Editing a minibinder against a DUF86 domain-containing protein

The starting design is a 71-residue minibinder that lays two helices against a mostly helical face of its target, a DUF86 domain-containing protein from Oceanospirillales. All structures here, and all verdicts on how an edit affects binding, come from computation rather than experiment.

Target sequence: MTSTTILEATEKLDQFIHVLDDLYWESSQMEHKDILHNLARNLTDELIELHKVSIQDGHFKYEPISEQLRTISPQLAWLGDNLSMVARRTRTFSDAQPMVREIQMLIN

Starting binder sequence: SDELAEELREKIEKRLDELLELLRAYREAGGGDGAEKIRGRIYRVAEILERLFPSPEVRAIVEEIRAEANQ

Structure prediction before any mutation:
């Protein structure tokens, strides 16, 4: 497994949160929107903590900071399994598919 | 220290530049699904900026940008 720096994790989280927001706008079901919103909220909280740390320590190995990240793993797994139903556009699906995997590995 | 203050200023400027570019793209999109996605990104970046740098100045700028994105 390749270790990821805090700077790299910050960039990956920022990109994935934007993809989650795209998925949110494309999804037609409120239950999907609730999951996407919860994922985006928890990952944004982590992103904020990483920005604070990355000012001086960005080259160090990333380790999850927020205790609540463990609570979103089932929803992230659900999103990976159901992405074809959530993403209404092929481009959004293609962007999101590898990122779900990357974020699962990053926060595990 | 002066290095830390400069780094913080650079982060603020980078996010503000990002918001202004997104606002320009929002205006050029002319409505529809494309504009809604850009507006969502504006809101996300604005939230991040406010939470990282909570000051009256940042809050005022962010609220102005949000207001422009609601029109």
């Amino acid at each position: 497994m390749t270790s990821t720096t805090i700077l790299e994790a910050t960039e990956k989280l920022d990109q994935f949160i934007h993809v989650l927001d795209d998925l949110y706008w494309e999804s037609s079901q409120m239950e999907h929107k609730d999951i996407l919103h919860n994922l985006a909220r928890n990952l944004t909280d982590e992103l904020i903590e990483l920005h604070k740390v990355s000012i001086q320590d960005g080259h160090f190995k990333y380790e999850p900071i927020s205790e609540q990240l463990r609570t979103i793993s089932p929803q992230l797994a659900w999103l990976g399994d159901n992405l074809s139903m959530v993403a209404r556009r092929t481009r959004t699906f293609s962007d999101a598919q590898p990122m779900v995997r990357e974020i699962q590995m990053l926060i595990n | 220290s002066d290095e830390l203050a400069e780094e913080l200023r650079e982060k603020i400027e980078k996010r503000l530049d990002e918001l202004l570019e997104l606002l320009r793209a929002y205006r050029e999109a002319g409505g529809g699904d494309g504009a809604e996605k850009i507006r969502g990104r504006i809101y996300r970046v604005a939230e991040i900026l406010e939470r990282l740098f909570p000051s009256p100045e940042v809050r005022a700028i962010v609220e102005e940008i949000r207001a422009e994105a609601n029109q």

On the binder's first helix, L4, E7, L8 and K11 gather around target I55, while R15 reaches target D14 and H51. On the second, D33, K37, R41, R44 and R51 form salt bridges with target R89, E26, D22, D21 and D45, respectively. Binder I48 and L52 cover a patch made of target L47, I48 and H51. Each variant is built from, and compared with, the parent sequence, meaning the best design so far.

1. R51→I replaces an arginine that pairs with target D45 and leans on target I48. The edit is predicted to weaken binding greatly. Isoleucine still touches target I48 but cannot pair with an acid, so the lost salt bridge is the likely cost.

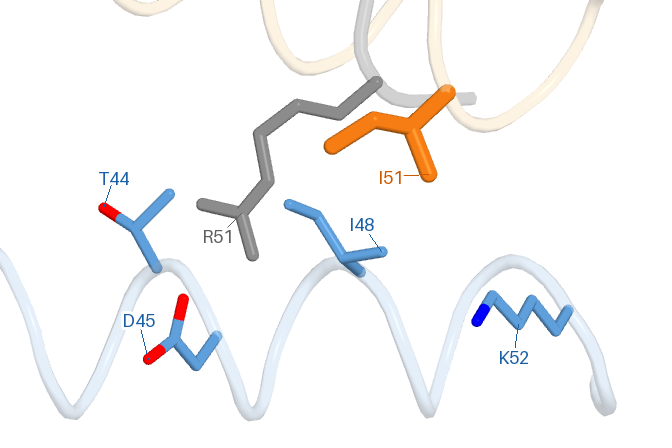
R51→I beside target T44, D45, I48 and K52, with the old side chain gray, the new one orange and target residues blue. In every panel, a dashed line is a polar contact in that particular model; only those that persist from model to model count as bonds in the text.

2. R15→F + R39→H changes the arginine that pairs with target D14 and hydrogen-bonds to target H51, plus another with no stable target contact. The modelled interface improves, and this becomes the parent sequence. F15 rests against target H51, H39 stays off the target, and binder E7 now touches target S54. An aromatic ring may suit the histidine, though this variant alone cannot separate the edits.

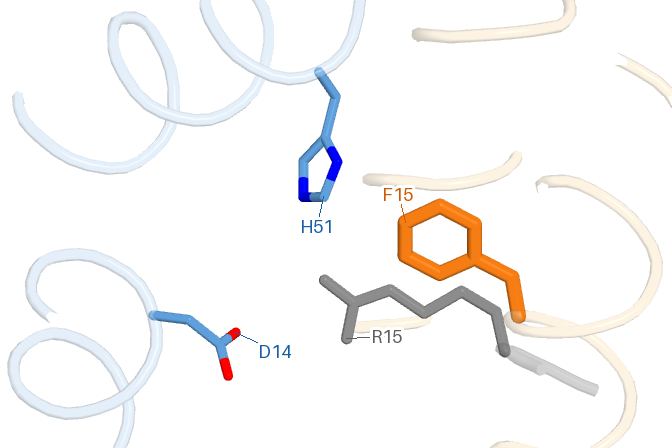
R15→F with target D14 and H51.

3. D33→E lengthens an acidic side chain that, in the current parent sequence, has no lasting hold on the target. The calculation favors the edit, and it is carried forward. E33 forms a salt bridge with target R89. The extra methylene probably supplies the needed reach, outweighing the nearby negative charge of target E26.

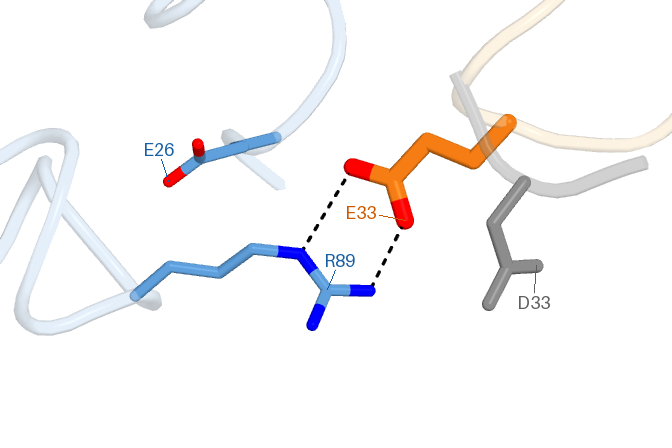
D33→E with target E26 and R89, the old binder superimposed on the new pose.

4. E7→W + F15→L replaces the glutamate that hydrogen-bonds to target S54 and the I55 backbone, and the ring against target H51. The modelled interaction gets much weaker. W7 touches target I55 without those hydrogen bonds, and L15 makes no stable contact. Either loss could be responsible.

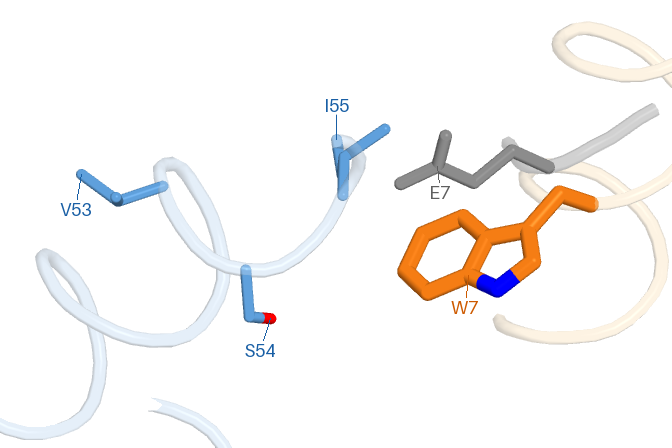
E7→W beside target V53, S54 and I55.

5. E7→A + E18→T + S55→T trims the same glutamate at target S54 and I55 and alters two binder residues outside the interface. The variant is strongly disfavored by the calculation. The binder sits differently, with A7 off the target and T18 against target I48 and K52. Losing the E7 hydrogen bonds may unseat the first helix, but the other edits could contribute.

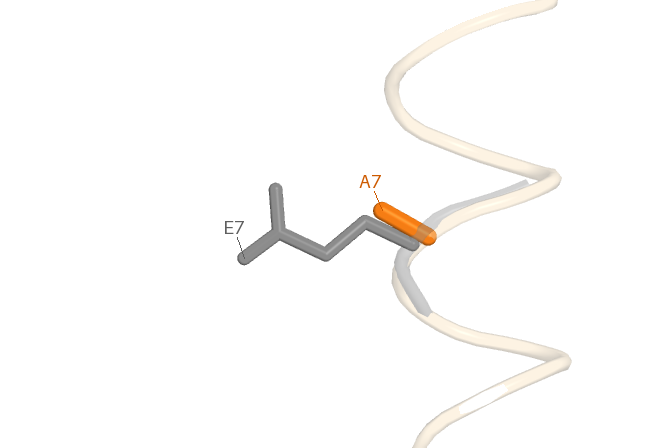
E7→A, with the old binder superimposed on the new pose.

6. F15→R exchanges the ring on target H51 for the original arginine. This is predicted to impair binding. R15 regains its bonds to target D14 and H51, but binder E7 loses its hydrogen bonds to target S54 and I55. Phenylalanine therefore seems useful in itself, perhaps because it seats the helix where E7 can engage.

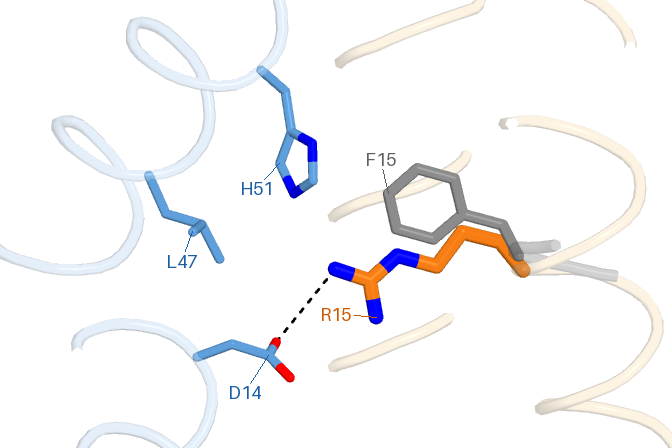
F15→R with target D14, L47 and H51.

7. K11→V + F15→M + K37→R alters a lysine bonded to the backbone of target H51, the ring on that histidine, and a lysine lying across target D22, W25 and E26. The modelled interface deteriorates sharply. M15 still meets target H51 and R37 keeps target W25 and E26, but V11 loses contact and the hydrogen bonds of binder E7 disappear. A loosened first helix is a plausible cause.

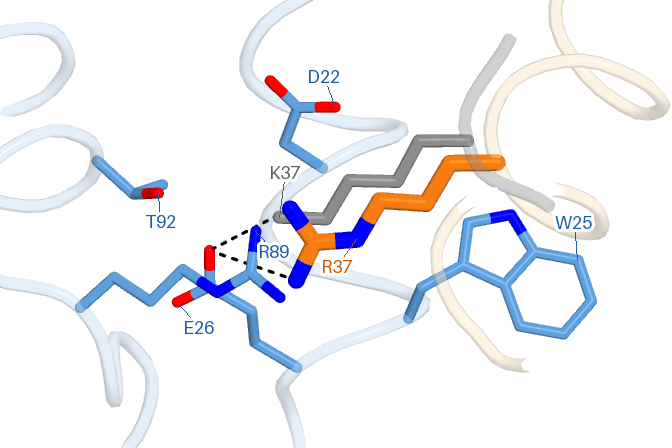
K37→R among target D22, W25, E26, R89 and T92.

8. L4→K + G40→M + A46→M changes three positions with no consistent target contact. Together they are predicted to strengthen binding, and all enter the parent sequence. M40 lies against target D21, Y24 and W25, and binder K11 picks up target I55, while K4 and M46 remain outside the interface. A flexible, nonpolar methionine covering aromatic surface is an appealing explanation, although no variant tests it alone.

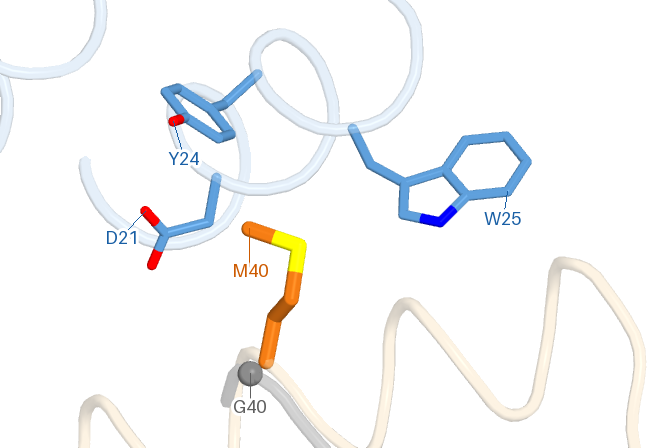
G40→M with target D21, Y24 and W25.

9. A25→R + E36→A replaces an alanine away from the interface and a glutamate resting on target W25. The modelled interaction becomes far weaker. A36 still touches the tryptophan and R25 finds no partner, while binder E7 loses its hydrogen bonds. The damage may be indirect, and these contacts do not show which edit causes it.

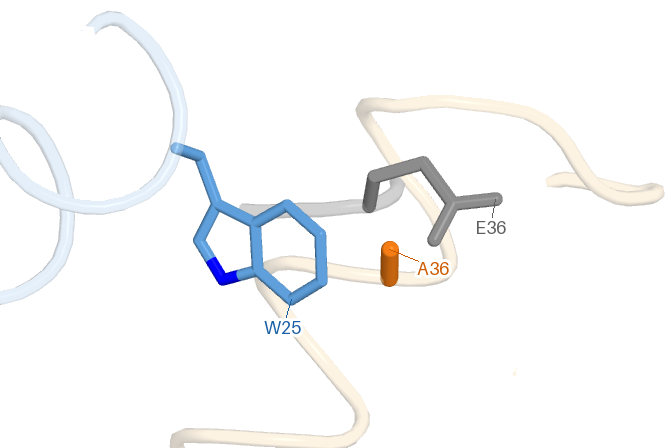
E36→A beside target W25.

10. F15→R + E36→A changes the side chains that meet target H51 and W25, respectively. The pair is predicted to impair binding severely. The binder shifts: A36 leaves the target, and R15 lands by target I48 and K52, pairing with target E49. That salt bridge, close to a positive lysine, apparently cannot make up for the displaced interface.

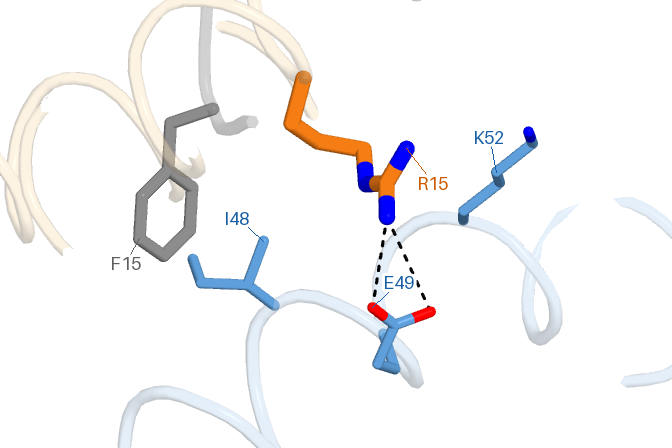
F15→R with target I48, E49 and K52, the old binder superimposed on the new pose.

11. F15→R alone again takes the ring off target H51, now in the parent sequence that carries M40. The calculation disfavors it heavily, and the binder cannot be placed reliably. The penalty exceeds that in variant 6, suggesting that the cost of an edit depends on the surrounding sequence.

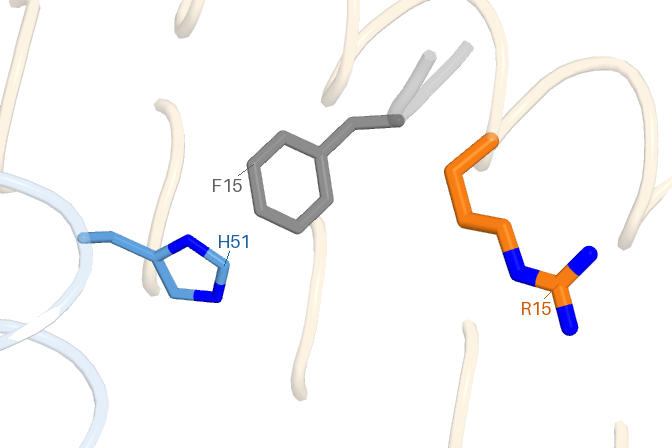
F15→R near target H51, with the variant overlaid on the earlier design's pose.

12. E13→I + F15→R combines the same exchange at target H51 with an edit to a glutamate outside the interface. Predicted binding is much weaker, and no dependable arrangement emerges. F15→R could account for this by itself, and I13 evidently offers no rescue.

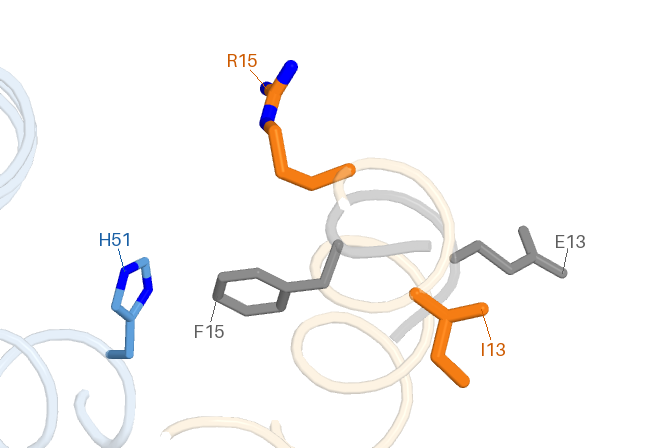
E13→I + F15→R and target H51, with the variant overlaid on the earlier design's pose.

13. E7→A + F15→R + E36→A edits the partners of target S54, I55, H51 and W25 at once. The modelled interaction weakens greatly, leaving the binder's position uncertain. Since F15→R does this alone, little can be inferred about either alanine.

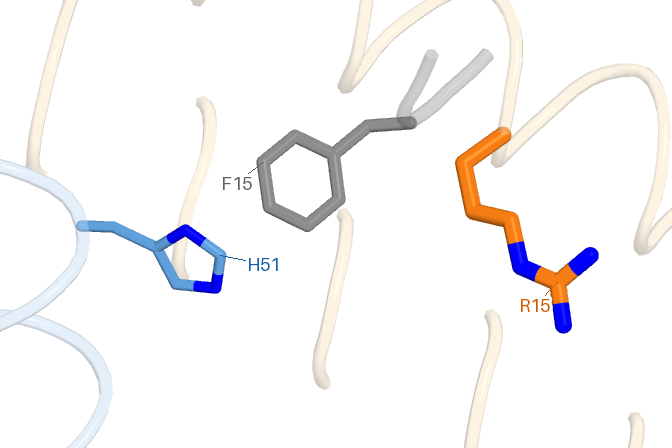
F15→R and target H51, with the variant overlaid on the earlier design's pose.

14. H39→R + V45→Q changes two second-helix residues that have no regular partner on the target. The modelled interface deteriorates. Neither new side chain engages the target, but binder R41 loses its salt bridge to target D14. A small change in how the helix sits might explain this.

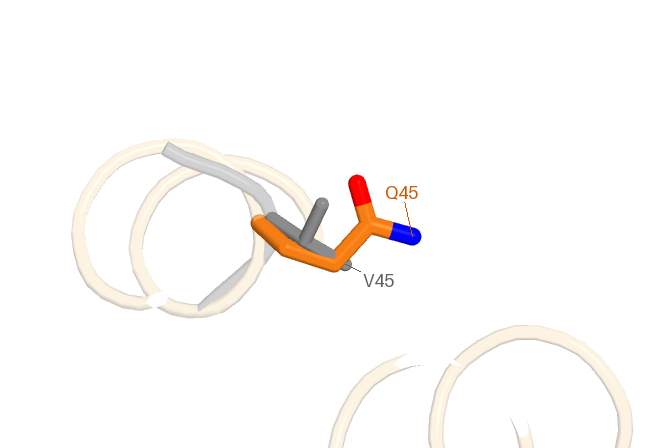
V45→Q in the binder.

15. K11→F + R41→M + L52→N replaces a lysine bonded to the backbone of target H51 and V53, an arginine at target D14 and H18, and a leucine on target I48 and H51. This is predicted to weaken binding drastically, and the model gives no trustworthy placement. Hydrogen bonding, charge pairing and nonpolar packing are probably all disrupted, so no single edit can be blamed.

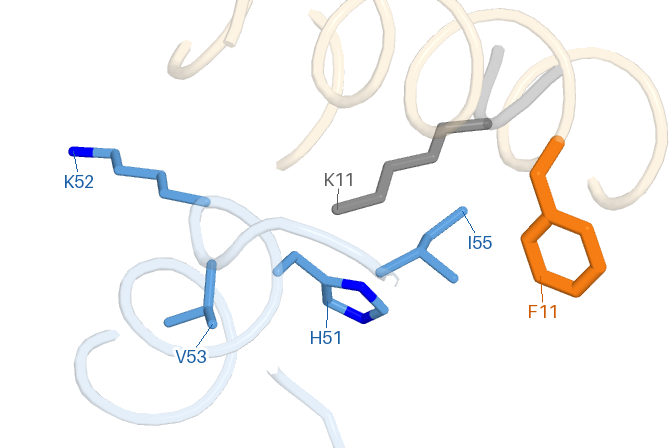
K11→F with target H51, K52, V53 and I55, the variant overlaid on the earlier design's pose.

16. A25→R by itself enlarges a binder alanine that makes no stable target contact. It is strongly disfavored by the calculation. R25 also stays off the target, so the contacts do not explain the result. This edit could be enough to account for variant 9, leaving the effect of E36→A unresolved.

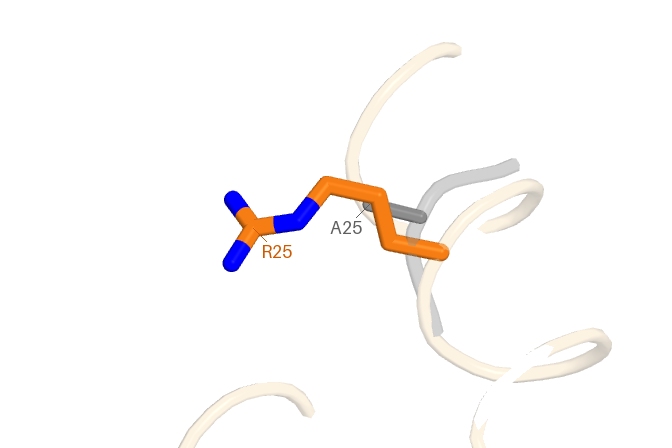
A25→R in the binder.

The best design overall is variant 8, which carries L4→K + R15→F + D33→E + R39→H + G40→M + A46→M. It is predicted to bind far more strongly than the starting design, through a confidently modelled interface.

Final binder sequence: SDEKAEELREKIEKFLDELLELLRAYREAGGGEGAEKIHMRIYRVMEILERLFPSPEVRAIVEEIRAEANQ

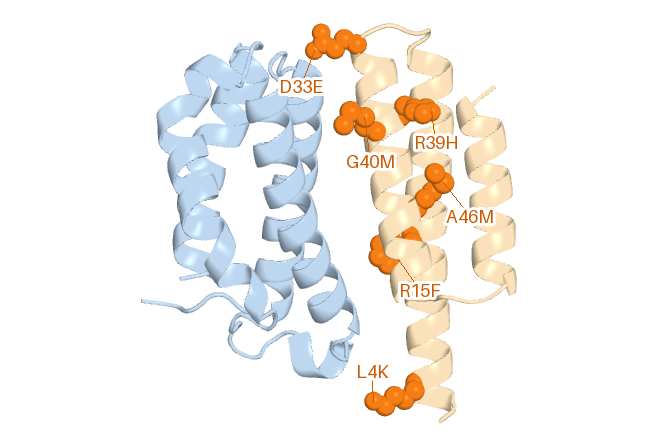
The whole final complex, with the target pale blue, the binder pale orange and side chains that differ from the start as orange spheres.

On the binder's first helix, the predictions favor phenylalanine at position 15 against target H51. They also appear to favor E7 and K11, polar side chains that hydrogen-bond to the target stretch from H51 to I55, although these were only edited alongside other positions.

On the second helix, the favored pattern is complementary charge: glutamate at position 33 for target R89, and K37, R41, R44 and R51 for target E26, D14, D21 and D45. Nonpolar side chains complete the modelled interface, with M40 on target Y24 and W25, binder I48 on target T44, and L52 on target I48 and H51. The predictions argue against arginine at binder positions 15 and 25, and against trading the R51 salt bridge for nonpolar contact alone. Even a position that never touches the target may not be free to change.